# An antibody Fv against an anti-sigma factor antagonist

The starting design is an antibody Fv that rests both of its chains on the helices and adjoining loops of an anti-sigma factor antagonist from Sphingomonadaceae.

Target sequence: MDWTVEQRGSALVGRPVGRVDEGTWEAFGARLTEAVGTAAADGRKLIVDFSALDYMSSRGLRAITLARRAADDQGVTIVLAAPNDIMREILAISRYDKIFTVADNVEAAL

Starting design: VH: QITLKESGPTLVKPTQTLTLTCTVSGFSLTSYGVHWIRQPPGKALEWLGVILRKGDTFYNAAFMSRLTITKDNSKNQVVLTMNNMDPVDTATYYCARFNLPEITIDYWGQGTLVTVSS VL: DIQMTQSPSSLSASVGDRVTITCKASQDINDVVAWYQQKPGKAPKLLIYDASKRFTGVPDRFSGSGYGTDFTFTISSLQPEDIATYFCQQQLGGSLTFGQGTKLEIK

Predicted starting complex, target first:
């Protein structure tokens, strides 16, 4: 799993690439927590761009939940963006569609 | 009429691999997912995993190392494989339909009791 | 994992009684709760989802409420065919967990 970060105006955009599974979920969580801190320091919201993400396990979803709590504590808004069809089903199964804003693409999340 | 039916061995020895087949009727596996859920005698239901309509799987982390769910859309079959069975795995095993529009588990099979014993 | 603590473990009531069963989640799960009925020798049947929505064909006497951690399932007027075990279930975060169940009997 690769991870990239990009500043876009008032937002920080974090982009995981590949899969978040049993081998990669801890690294994903660490990257999310770091990005929350960066967004907080800069006064930005955090957009998590799923456009290159194929899959996420239940532990990956837990990492997002923990990052949400950290973001709330630091005044950072997290938006999930550009999920593919598989990720949309995973977000629906997990009911994260009820607790996160999910945008069709990064542009809509700005 | 929507049905799901579990079939396979009712007795398995410790360390053996369990294979159960869920045969579905009245809906397409290309349109719905299927959950596997078990109920140990006198205990709560335990979720094992799900296979989605496109074939991707999502497993309970507690069972992930020894659990595989596969399917054959043309045969209307979903297969649960669970390695290294132990007496604590004795349970009634259910397959159930995942209804995507409402995000529910709406139709369940009757279940099959699997006993793990020497 | 999110634990679901269900109470009471068993309940005896008369036909026509109002019956109330509760579940408590170990953390905030919004309204992501379902309730099931399991009659003896049969598979579970979905009654309520999203804490308060009745599934298709479920009689009006069955209802649910709650948000956050505390959830209630109610049978407004108990009928003889309601003898069953009732379970709550949560699915927030991609992991499904079930309550231990409440065995309901008619006296």
């Amino acid at each position: 799993m690769d991870w990239t970060v990009e500043q876009r105006g008032s937002a920080l955009v974090g982009r995981p690439v590949g899969r978040v599974d049993e081998g990669t979920w801890e690294a994903f969580g660490a990257r999310l927590t770091e990005a929350v801190g960066t967004a907080a320091a800069d006064g930005r919201k955090l957009i998590v761009d799923f456009s290159a993400l194929d899959y996420m396990s239940s532990r990956g979803l837990r990492a997002i939940t923990l990052a949400r709590r950290a973001a709330d504590d630091q005044g950072v808004t997290i938006v999930l963006a550009a999920p593919n069809d598989i990720m949309r089903e995973i977000l629906a199964i997990s009911r994260y569609d009820k607790i996160f804003t999910v945008a069709d693409n990064v542009e809509a999340a700005l | 009429q929507i049905t799901l039916k579990e079939s396979g061995p009712t007795l398995v020895k410790p360390t053996q691999t369990l294979t159960l087949t869920c045969t579905v009727s009245g809906f397409s596996l290309t349109s719905y997912g299927v959950h596997w859920i078990r109920q140990p005698p006198g205990k709560a239901l335990e979720w094992l995993g799900v296979i989605l309509r496109k074939g991707d799987t999502f497993y309970n982390a507690a069972f992930m190392s020894r659990l595989t769910i596969t399917k054959d859309n043309s045969k209307n079959q979903v297969v649960l494989t669970m390695n290294n069975m132990d007496p604590v795995d004795t349970a009634t095993y259910y397959c159930a339909r995942f209804n995507l529009p409402e995000i529910t588990i709406d139709y369940w099979g009757q279940g099959t009791l699997v006993t793990v014993s020497s | 994992d999110i634990q679901m603590t269900q109470s009471p473990s068993s309940l005896s009531a008369s036909v026509g009684d109002r019956v109330t069963i509760t579940c408590k989640a170990s953390q905030d799960i919004n309204d992501v709760v379902a309730w099931y009925q399991q009659k003896p020798g049969k598979a579970p049947k979905l009654l309520i989802y999203d804490a308060s929505k009745r599934f298709t064909g479920v009689p009006d006497r069955f209802s649910g409420s709650g948000y956050g951690t505390d959830f209630t399932f109610t049978i407004s007027s108990l009928q003889p065919e309601d003898i069953a075990t009732y379970f709550c279930q949560q699915q927030l975060g991609g992991s499904l967990t079930f309550g231990q169940g409440t065995k309901l009997e008619i006296k």

All structures here are modeled, so read every effect on binding as a prediction rather than a measurement. Numbering is sequential along each chain. Antibody residues are marked heavy-chain or light-chain, and unmarked residues are the target's.

The CDR-H2 loop covers a largely nonpolar patch that includes target Tyr55, Leu61, Ile86, Ile90 and Ile93, and forms salt bridges with Asp85 and Glu89. CDR-H3 lies against Ala92, Ile93 and Arg95. The light chain meets the stretch from Ser94 to Ile99, offering aspartates to the positive charges of Arg95 and Lys98. Each step modifies the working design, the best so far, and is judged against it.

## The loops around target Arg95

Swapped into the starting design, heavy-chain Pro101→Arg and Ile103→Leu boost predicted binding. Neither proline nor arginine holds a lasting contact, and leucine lies against target Ala92 and Arg95 just as isoleucine does. Elsewhere, heavy-chain Arg53 gains a backbone hydrogen bond to Glu89, while light-chain Leu92 leaves Tyr96. A subtle resettling of the loops may explain the gain, but neither replacement can be credited alone. Both enter the working design.

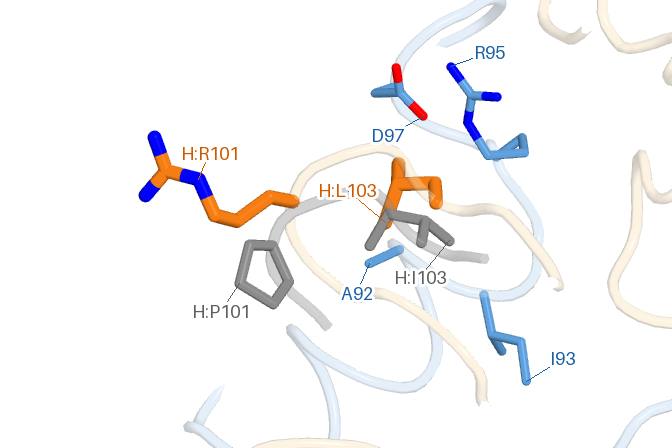
Heavy-chain Pro101→Arg and Ile103→Leu, with old side chains gray, new ones orange, and target Ala92, Ile93, Arg95 and Asp97 blue. Dashes in these pictures mark polar contacts in a single prediction; the text follows the consensus of the predictions, so the two can differ.

Once light-chain Asp50→Gly is in the sequence, predicted affinity is far lower. The aspartate forms a salt bridge with target Arg95. Glycine has no side chain to answer that charge, and the antibody can no longer be placed reliably on the target. Losing the charge pair is a plausible cause, and the aspartate stays.

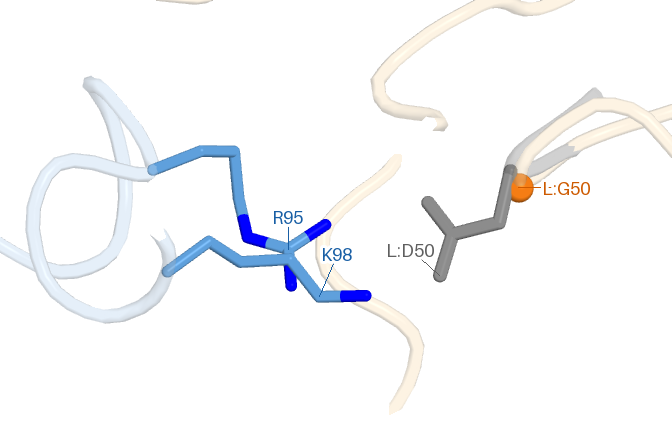
Light-chain Asp50→Gly beside target Arg95 and Lys98.

The light-chain Gln91→Met variant is predicted to bind far worse. Glutamine rests against target Arg95, whereas methionine only grazes Ile93, Ser94 and Arg95. The antibody shifts, losing the backbone hydrogen bond to Glu89 and packing at Leu61 and Lys98. The two side chains are similar in size, which suggests that the polar amide matters. Glutamine is retained.

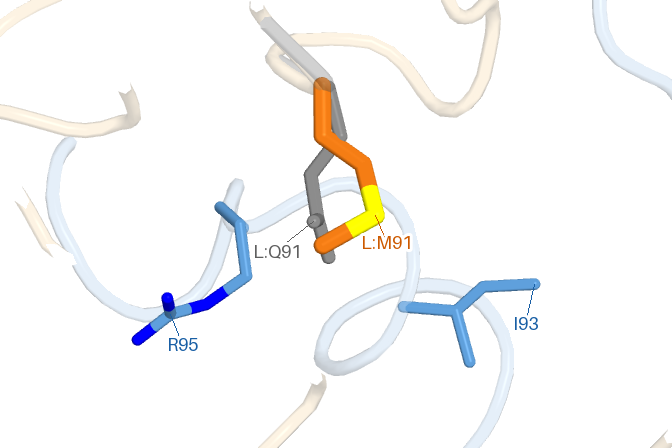
Light-chain Gln91→Met with target Ile93 and Arg95.

For light-chain Gly93→Ser, the computed strength of binding shrinks. Both residues form a hydrogen bond with target Ser94, backbone to backbone, and serine adds contact with Thr65, so the contacts do not explain the loss. Perhaps the loop needs a conformation that glycine adopts more easily. Glycine remains.

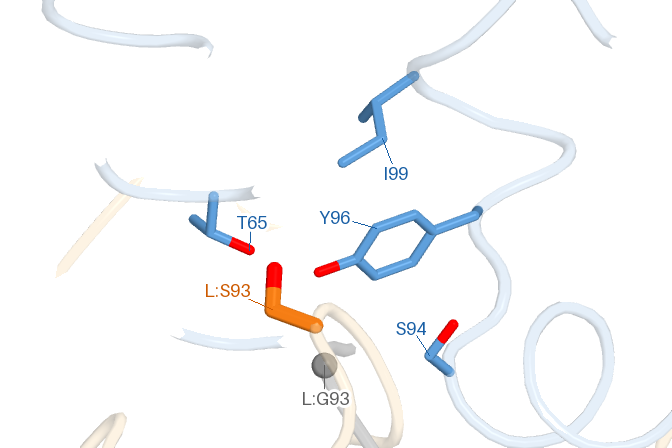
Light-chain Gly93→Ser among target Thr65, Ser94, Tyr96 and Ile99.

## The surface from target Ile93 to Lys98

Introduced into the working design, heavy-chain His35→Met improves modeled binding. Either side chain only brushes target Ile93, and the differences appear elsewhere. Heavy-chain Tyr59 gains a backbone hydrogen bond to Ser58, heavy-chain Ala61 meets Arg59, and light-chain Gln91 bonds to the backbone of Ile93, although heavy-chain Arg53 loses its backbone bond to Glu89. Methionine may act indirectly, by changing how the loops sit. It is carried forward.

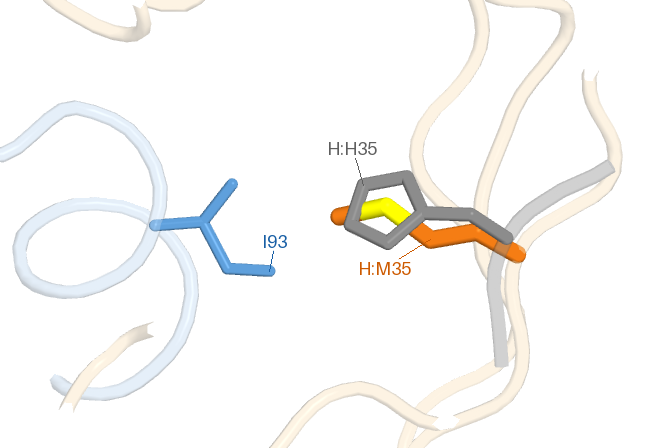
Heavy-chain His35→Met near target Ile93.

With light-chain Asp31→Glu and Val32→Gln in place, expected affinity is much lower. Glutamate keeps the negative charge but loses aspartate's salt bridge to target Lys98. Glutamine adds a hydrogen bond to Arg95 but gives up valine's packing against Lys98, and light-chain Gln91 loses its bond to Ile93. The longer side chains may fit this site poorly, though their effects cannot be separated. Neither is kept.

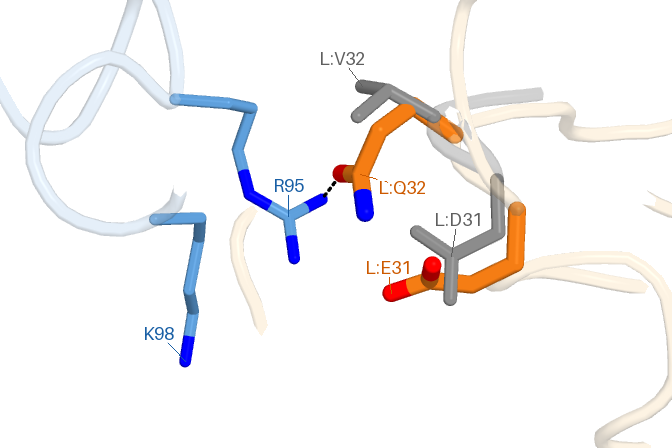
Light-chain Asp31→Glu and Val32→Gln with target Arg95 and Lys98.

The variant with heavy-chain Leu103→Lys and light-chain Asn30→Ser is predicted to bind about equally well. Lysine preserves leucine's packing against target Ala92 and Arg95, while serine loses asparagine's hydrogen bond to the Lys98 backbone. New heavy-chain packing at Glu89 and Ile93 may compensate. The working design is unchanged.

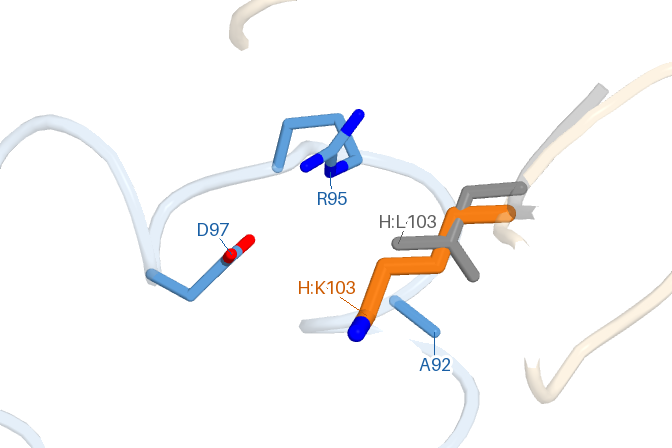
Heavy-chain Leu103→Lys beside target Ala92, Arg95 and Asp97.

For heavy-chain Leu103→Lys alone, the modeled strength of binding holds roughly steady. Lysine again covers target Ala92 and Arg95 and now reaches Asp97, while light-chain Asp50 gains a salt bridge to Lys98. The hydrocarbon portion of lysine probably stands in for leucine, but the added contacts bring no clear benefit. Leucine stays.

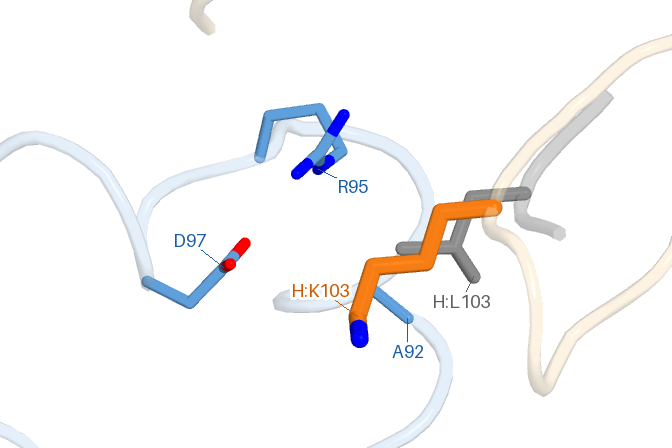
Heavy-chain Leu103→Lys with target Ala92, Arg95 and Asp97.

Swapped in together, light-chain Asp31→Gln and Gly94→Met severely impair predicted binding. Neutral glutamine cannot keep the salt bridge to target Lys98. Methionine presses against Leu61, Ile93 and Ser94, in a region that glycine only skims, while the heavy chain loses its salt bridge to Asp85 and its packing against Ile86. The missing charge, the added bulk or both could be responsible, and the pair is dropped.

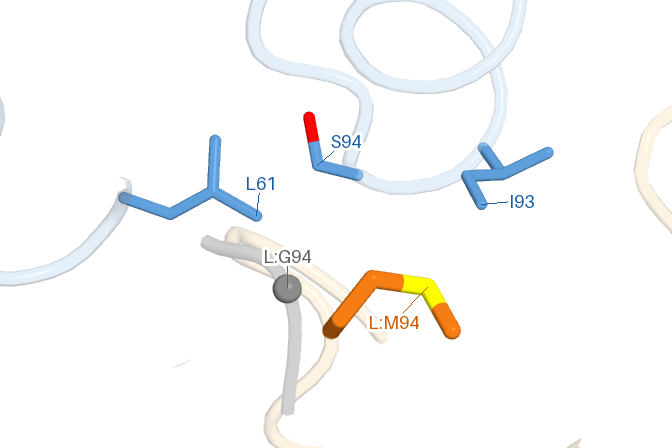
Light-chain Gly94→Met among target Leu61, Ile93 and Ser94.

## The patch beneath CDR-H2

Once heavy-chain Phe58→Tyr is present, computed affinity is lower. Phenylalanine contacts target Ser57, Ser58, Leu61 and Ile90. Tyrosine trades Leu61 for Tyr55, and neighboring heavy-chain Tyr59 loses its backbone hydrogen bond to Ser58. The added hydroxyl may force the ring to sit differently on this largely nonpolar surface. The replacement is set aside.

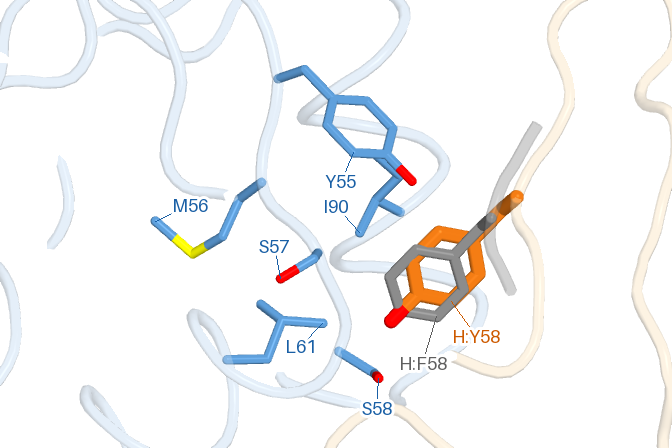
Heavy-chain Phe58→Tyr with target Tyr55, Met56, Ser57, Ser58, Leu61 and Ile90.

The variant combining heavy-chain Arg53→Pro and Phe58→Tyr is expected to bind far worse. Proline removes the salt bridge to target Glu89, and heavy-chain Asp56 now lies near that glutamate, negative against negative. Tyrosine bonds to the Ile86 backbone but again misses Leu61, and heavy-chain Thr57 loses its backbone bond to Tyr55. The drop exceeds that for tyrosine alone, suggesting a further cost from the lost charge or proline's rigidity. Neither is adopted.

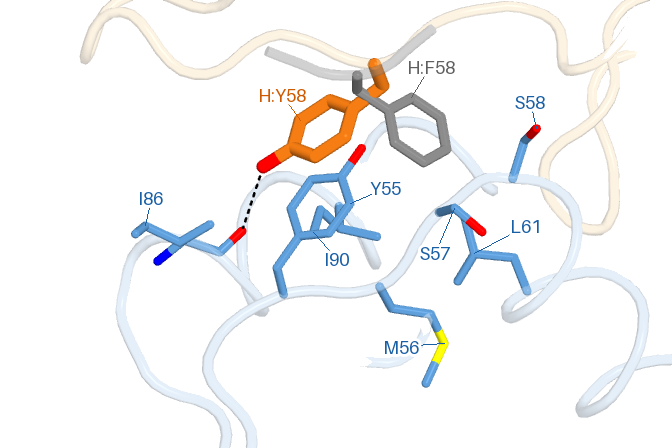
Heavy-chain Phe58→Tyr with target Tyr55, Ser57, Ser58, Leu61, Ile86 and Ile90.

For heavy-chain Leu52→Ser with Phe98→Val, predicted binding strength falls sharply. Leucine and phenylalanine both lie against target Ile93, and neither smaller residue does. Serine forms a hydrogen bond with Glu89 and heavy-chain Val50 reaches Ile93, but heavy-chain Asp56 again approaches Glu89 and the backbone bond to Tyr55 disappears. The gains apparently cannot make up for these changes and the reduced hydrophobic cover. Both original residues stay.

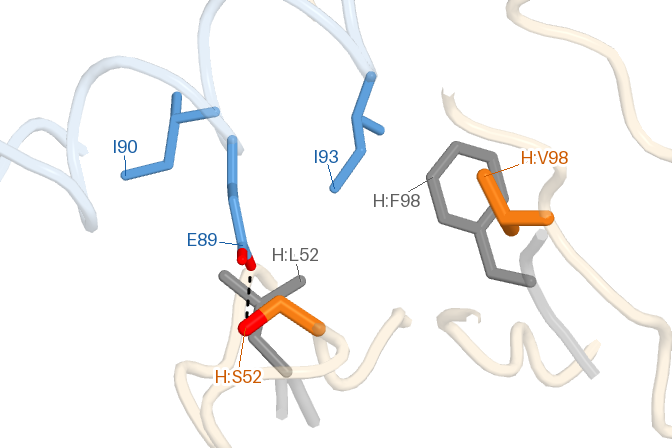
Heavy-chain Leu52→Ser and Phe98→Val near target Glu89, Ile90 and Ile93.

Placed in the working design, heavy-chain Phe58→Leu boosts computed binding. Leucine gives up target Ile90 but keeps Ser57, Ser58 and, unlike tyrosine, Leu61. Heavy-chain Met35 and Val50 settle against Ile93 as heavy-chain Leu52 leaves it, and heavy-chain Arg53 adds packing against Glu89. A smaller side chain that is still nonpolar may let the surrounding surfaces fit more closely. Leucine is carried forward.

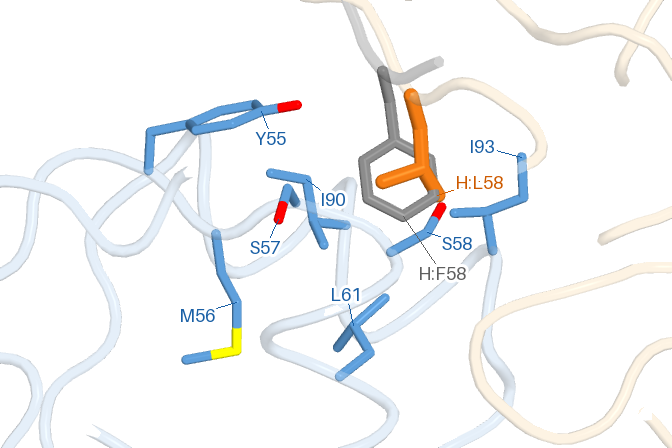
Heavy-chain Phe58→Leu with target Tyr55, Ser57, Ser58, Leu61, Ile90 and Ile93.

## The light chain and the target's basic patch

With light-chain Leu92→His in the sequence, predicted affinity is essentially unchanged. Leucine touches target Arg95 and Ile99, whereas histidine keeps only Ile99, and light-chain Gly94 loses a backbone hydrogen bond to Ser58. Those lost contacts seem dispensable in this setting. The working design keeps leucine.

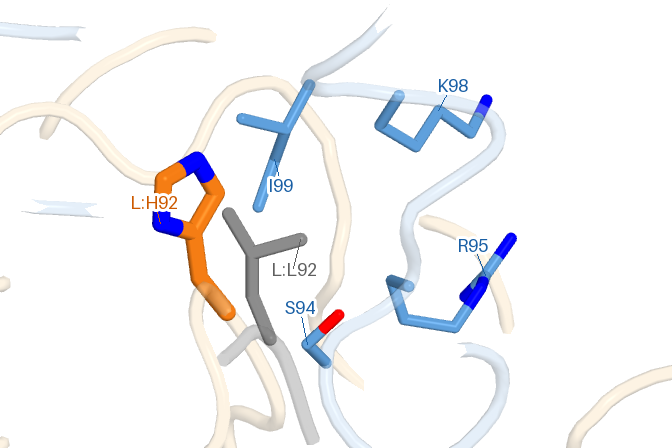
Light-chain Leu92→His beside target Ser94, Arg95, Lys98 and Ile99.

The variant with light-chain Gln91→Arg and Leu96→Phe is modeled to bind far worse. Arginine preserves the hydrogen bond to the target's Ile93 backbone but puts a positive charge beside Arg95. Phenylalanine reaches Ile93, where leucine has no stable contact, and heavy-chain Leu58 loses Leu61. Repulsion is a likely contributor, though crowding by the ring cannot be excluded. Both are discarded.

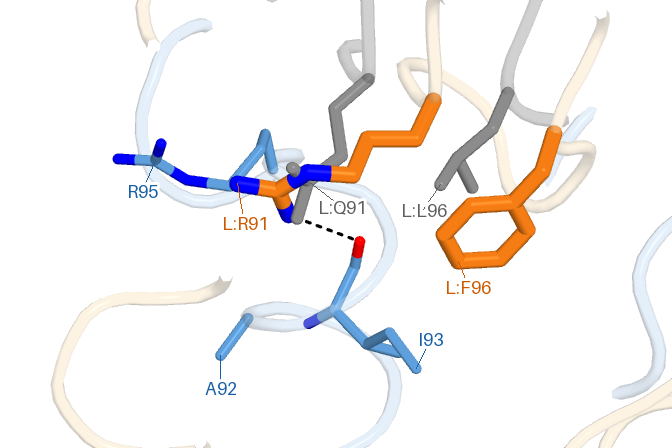
Light-chain Gln91→Arg and Leu96→Phe with target Ala92, Ile93 and Arg95.

For light-chain Asp50→Gly, now made in the current working design, the expected strength of binding shrinks. The salt bridge to target Arg95 vanishes with no lasting contact in its place, and heavy-chain Arg53 loses its packing against Glu89. The penalty is milder than in the earlier step, but a loss in both backgrounds supports a role for this charge pair. Aspartate stays.

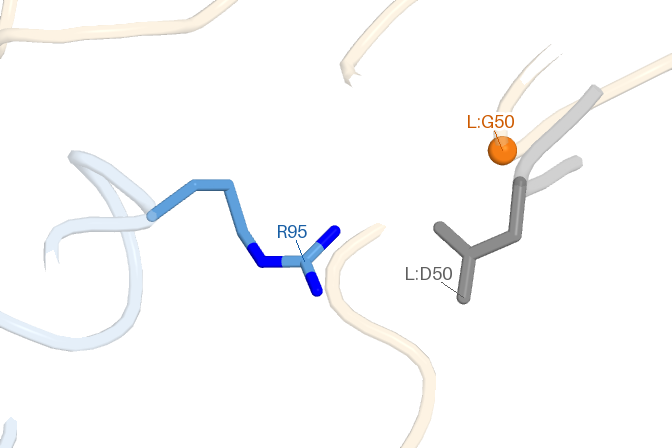
Light-chain Asp50→Gly beside target Arg95.

Swapped into the working design, light-chain Val32→Gln and Leu92→Lys greatly impair predicted binding. Valine lies against target Arg95 and Lys98, and leucine against Arg95 and Ile99. The variant has no dependable modeled placement, so its contacts cannot be read. Exchanging nonpolar groups for polar ones and adding positive charge near a basic patch could each hurt. Neither is retained.

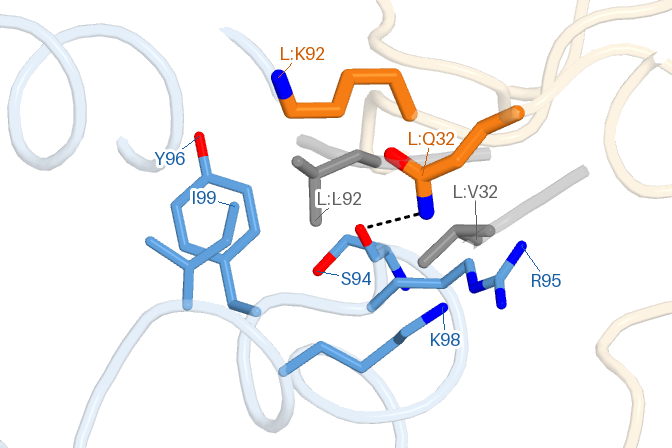
Light-chain Val32→Gln and Leu92→Lys with target Ser94, Arg95, Tyr96, Lys98 and Ile99.

## The margins of the heavy-chain loops

Once heavy-chain Thr57→Val and Glu102→Ile are in the sequence, predicted affinity is higher. Valine keeps threonine's hydrogen bond to target Tyr55, which is made through the backbone, and neither glutamate nor isoleucine holds a persistent contact. Heavy-chain Leu52 gains packing against Ile90 and heavy-chain Asp56 against Tyr55, while some contacts with Ser58, Ala92 and Ile93 lapse. These exchanges do not clearly explain the gain or show which replacement supplies it. Both are kept.

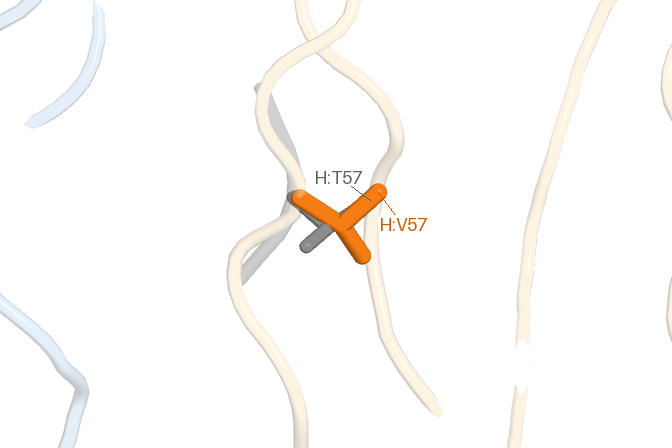
Heavy-chain Thr57→Val, with no target residue close enough to be drawn.

## What this target wants from a binder

The best design overall carries heavy-chain His35→Met, Thr57→Val, Phe58→Leu, Pro101→Arg, Glu102→Ile and Ile103→Leu, with the light chain unchanged. It is predicted to bind far better than the starting design, and its interface is modeled with confidence.

Final design: VH: QITLKESGPTLVKPTQTLTLTCTVSGFSLTSYGVMWIRQPPGKALEWLGVILRKGDVLYNAAFMSRLTITKDNSKNQVVLTMNNMDPVDTATYYCARFNLRILTIDYWGQGTLVTVSS VL: DIQMTQSPSSLSASVGDRVTITCKASQDINDVVAWYQQKPGKAPKLLIYDASKRFTGVPDRFSGSGYGTDFTFTISSLQPEDIATYFCQQQLGGSLTFGQGTKLEIK

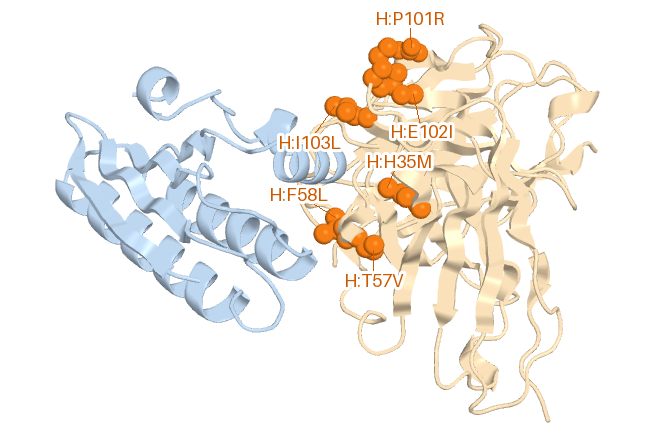
The whole final complex, with the target pale blue, the binder pale orange, and side chains that differ from the start as orange spheres.

The predictions favor complementary charges on both sides of a nonpolar center. Light-chain Asp50 and Asp31 pair with target Arg95 and Lys98, while heavy-chain Arg53 and Lys54 pair with Glu89 and Asp85. Of these antibody residues, only light-chain Asp50 is tested alone. In the center, heavy-chain Val50, Leu52 and Phe98 cover Ile90 and Ile93, and heavy-chain position 58, beside Leu61, favors leucine over phenylalanine and phenylalanine over tyrosine. Methionine is preferred to histidine at heavy-chain position 35.

On the light chain, the predictions favor a neutral, polar glutamine at position 91 and glycine at 93, with less direct support for valine at 32 and glycine at 94. There is some latitude at light-chain position 92, which accepts histidine, and at heavy-chain position 103, which accepts lysine. The models argue against breaking the salt bridges, bringing like charges near target Arg95 or Glu89, and shrinking heavy-chain Leu52 and Phe98 together. An added contact is not enough to recommend a replacement, since several variants gain one and are still predicted to bind worse.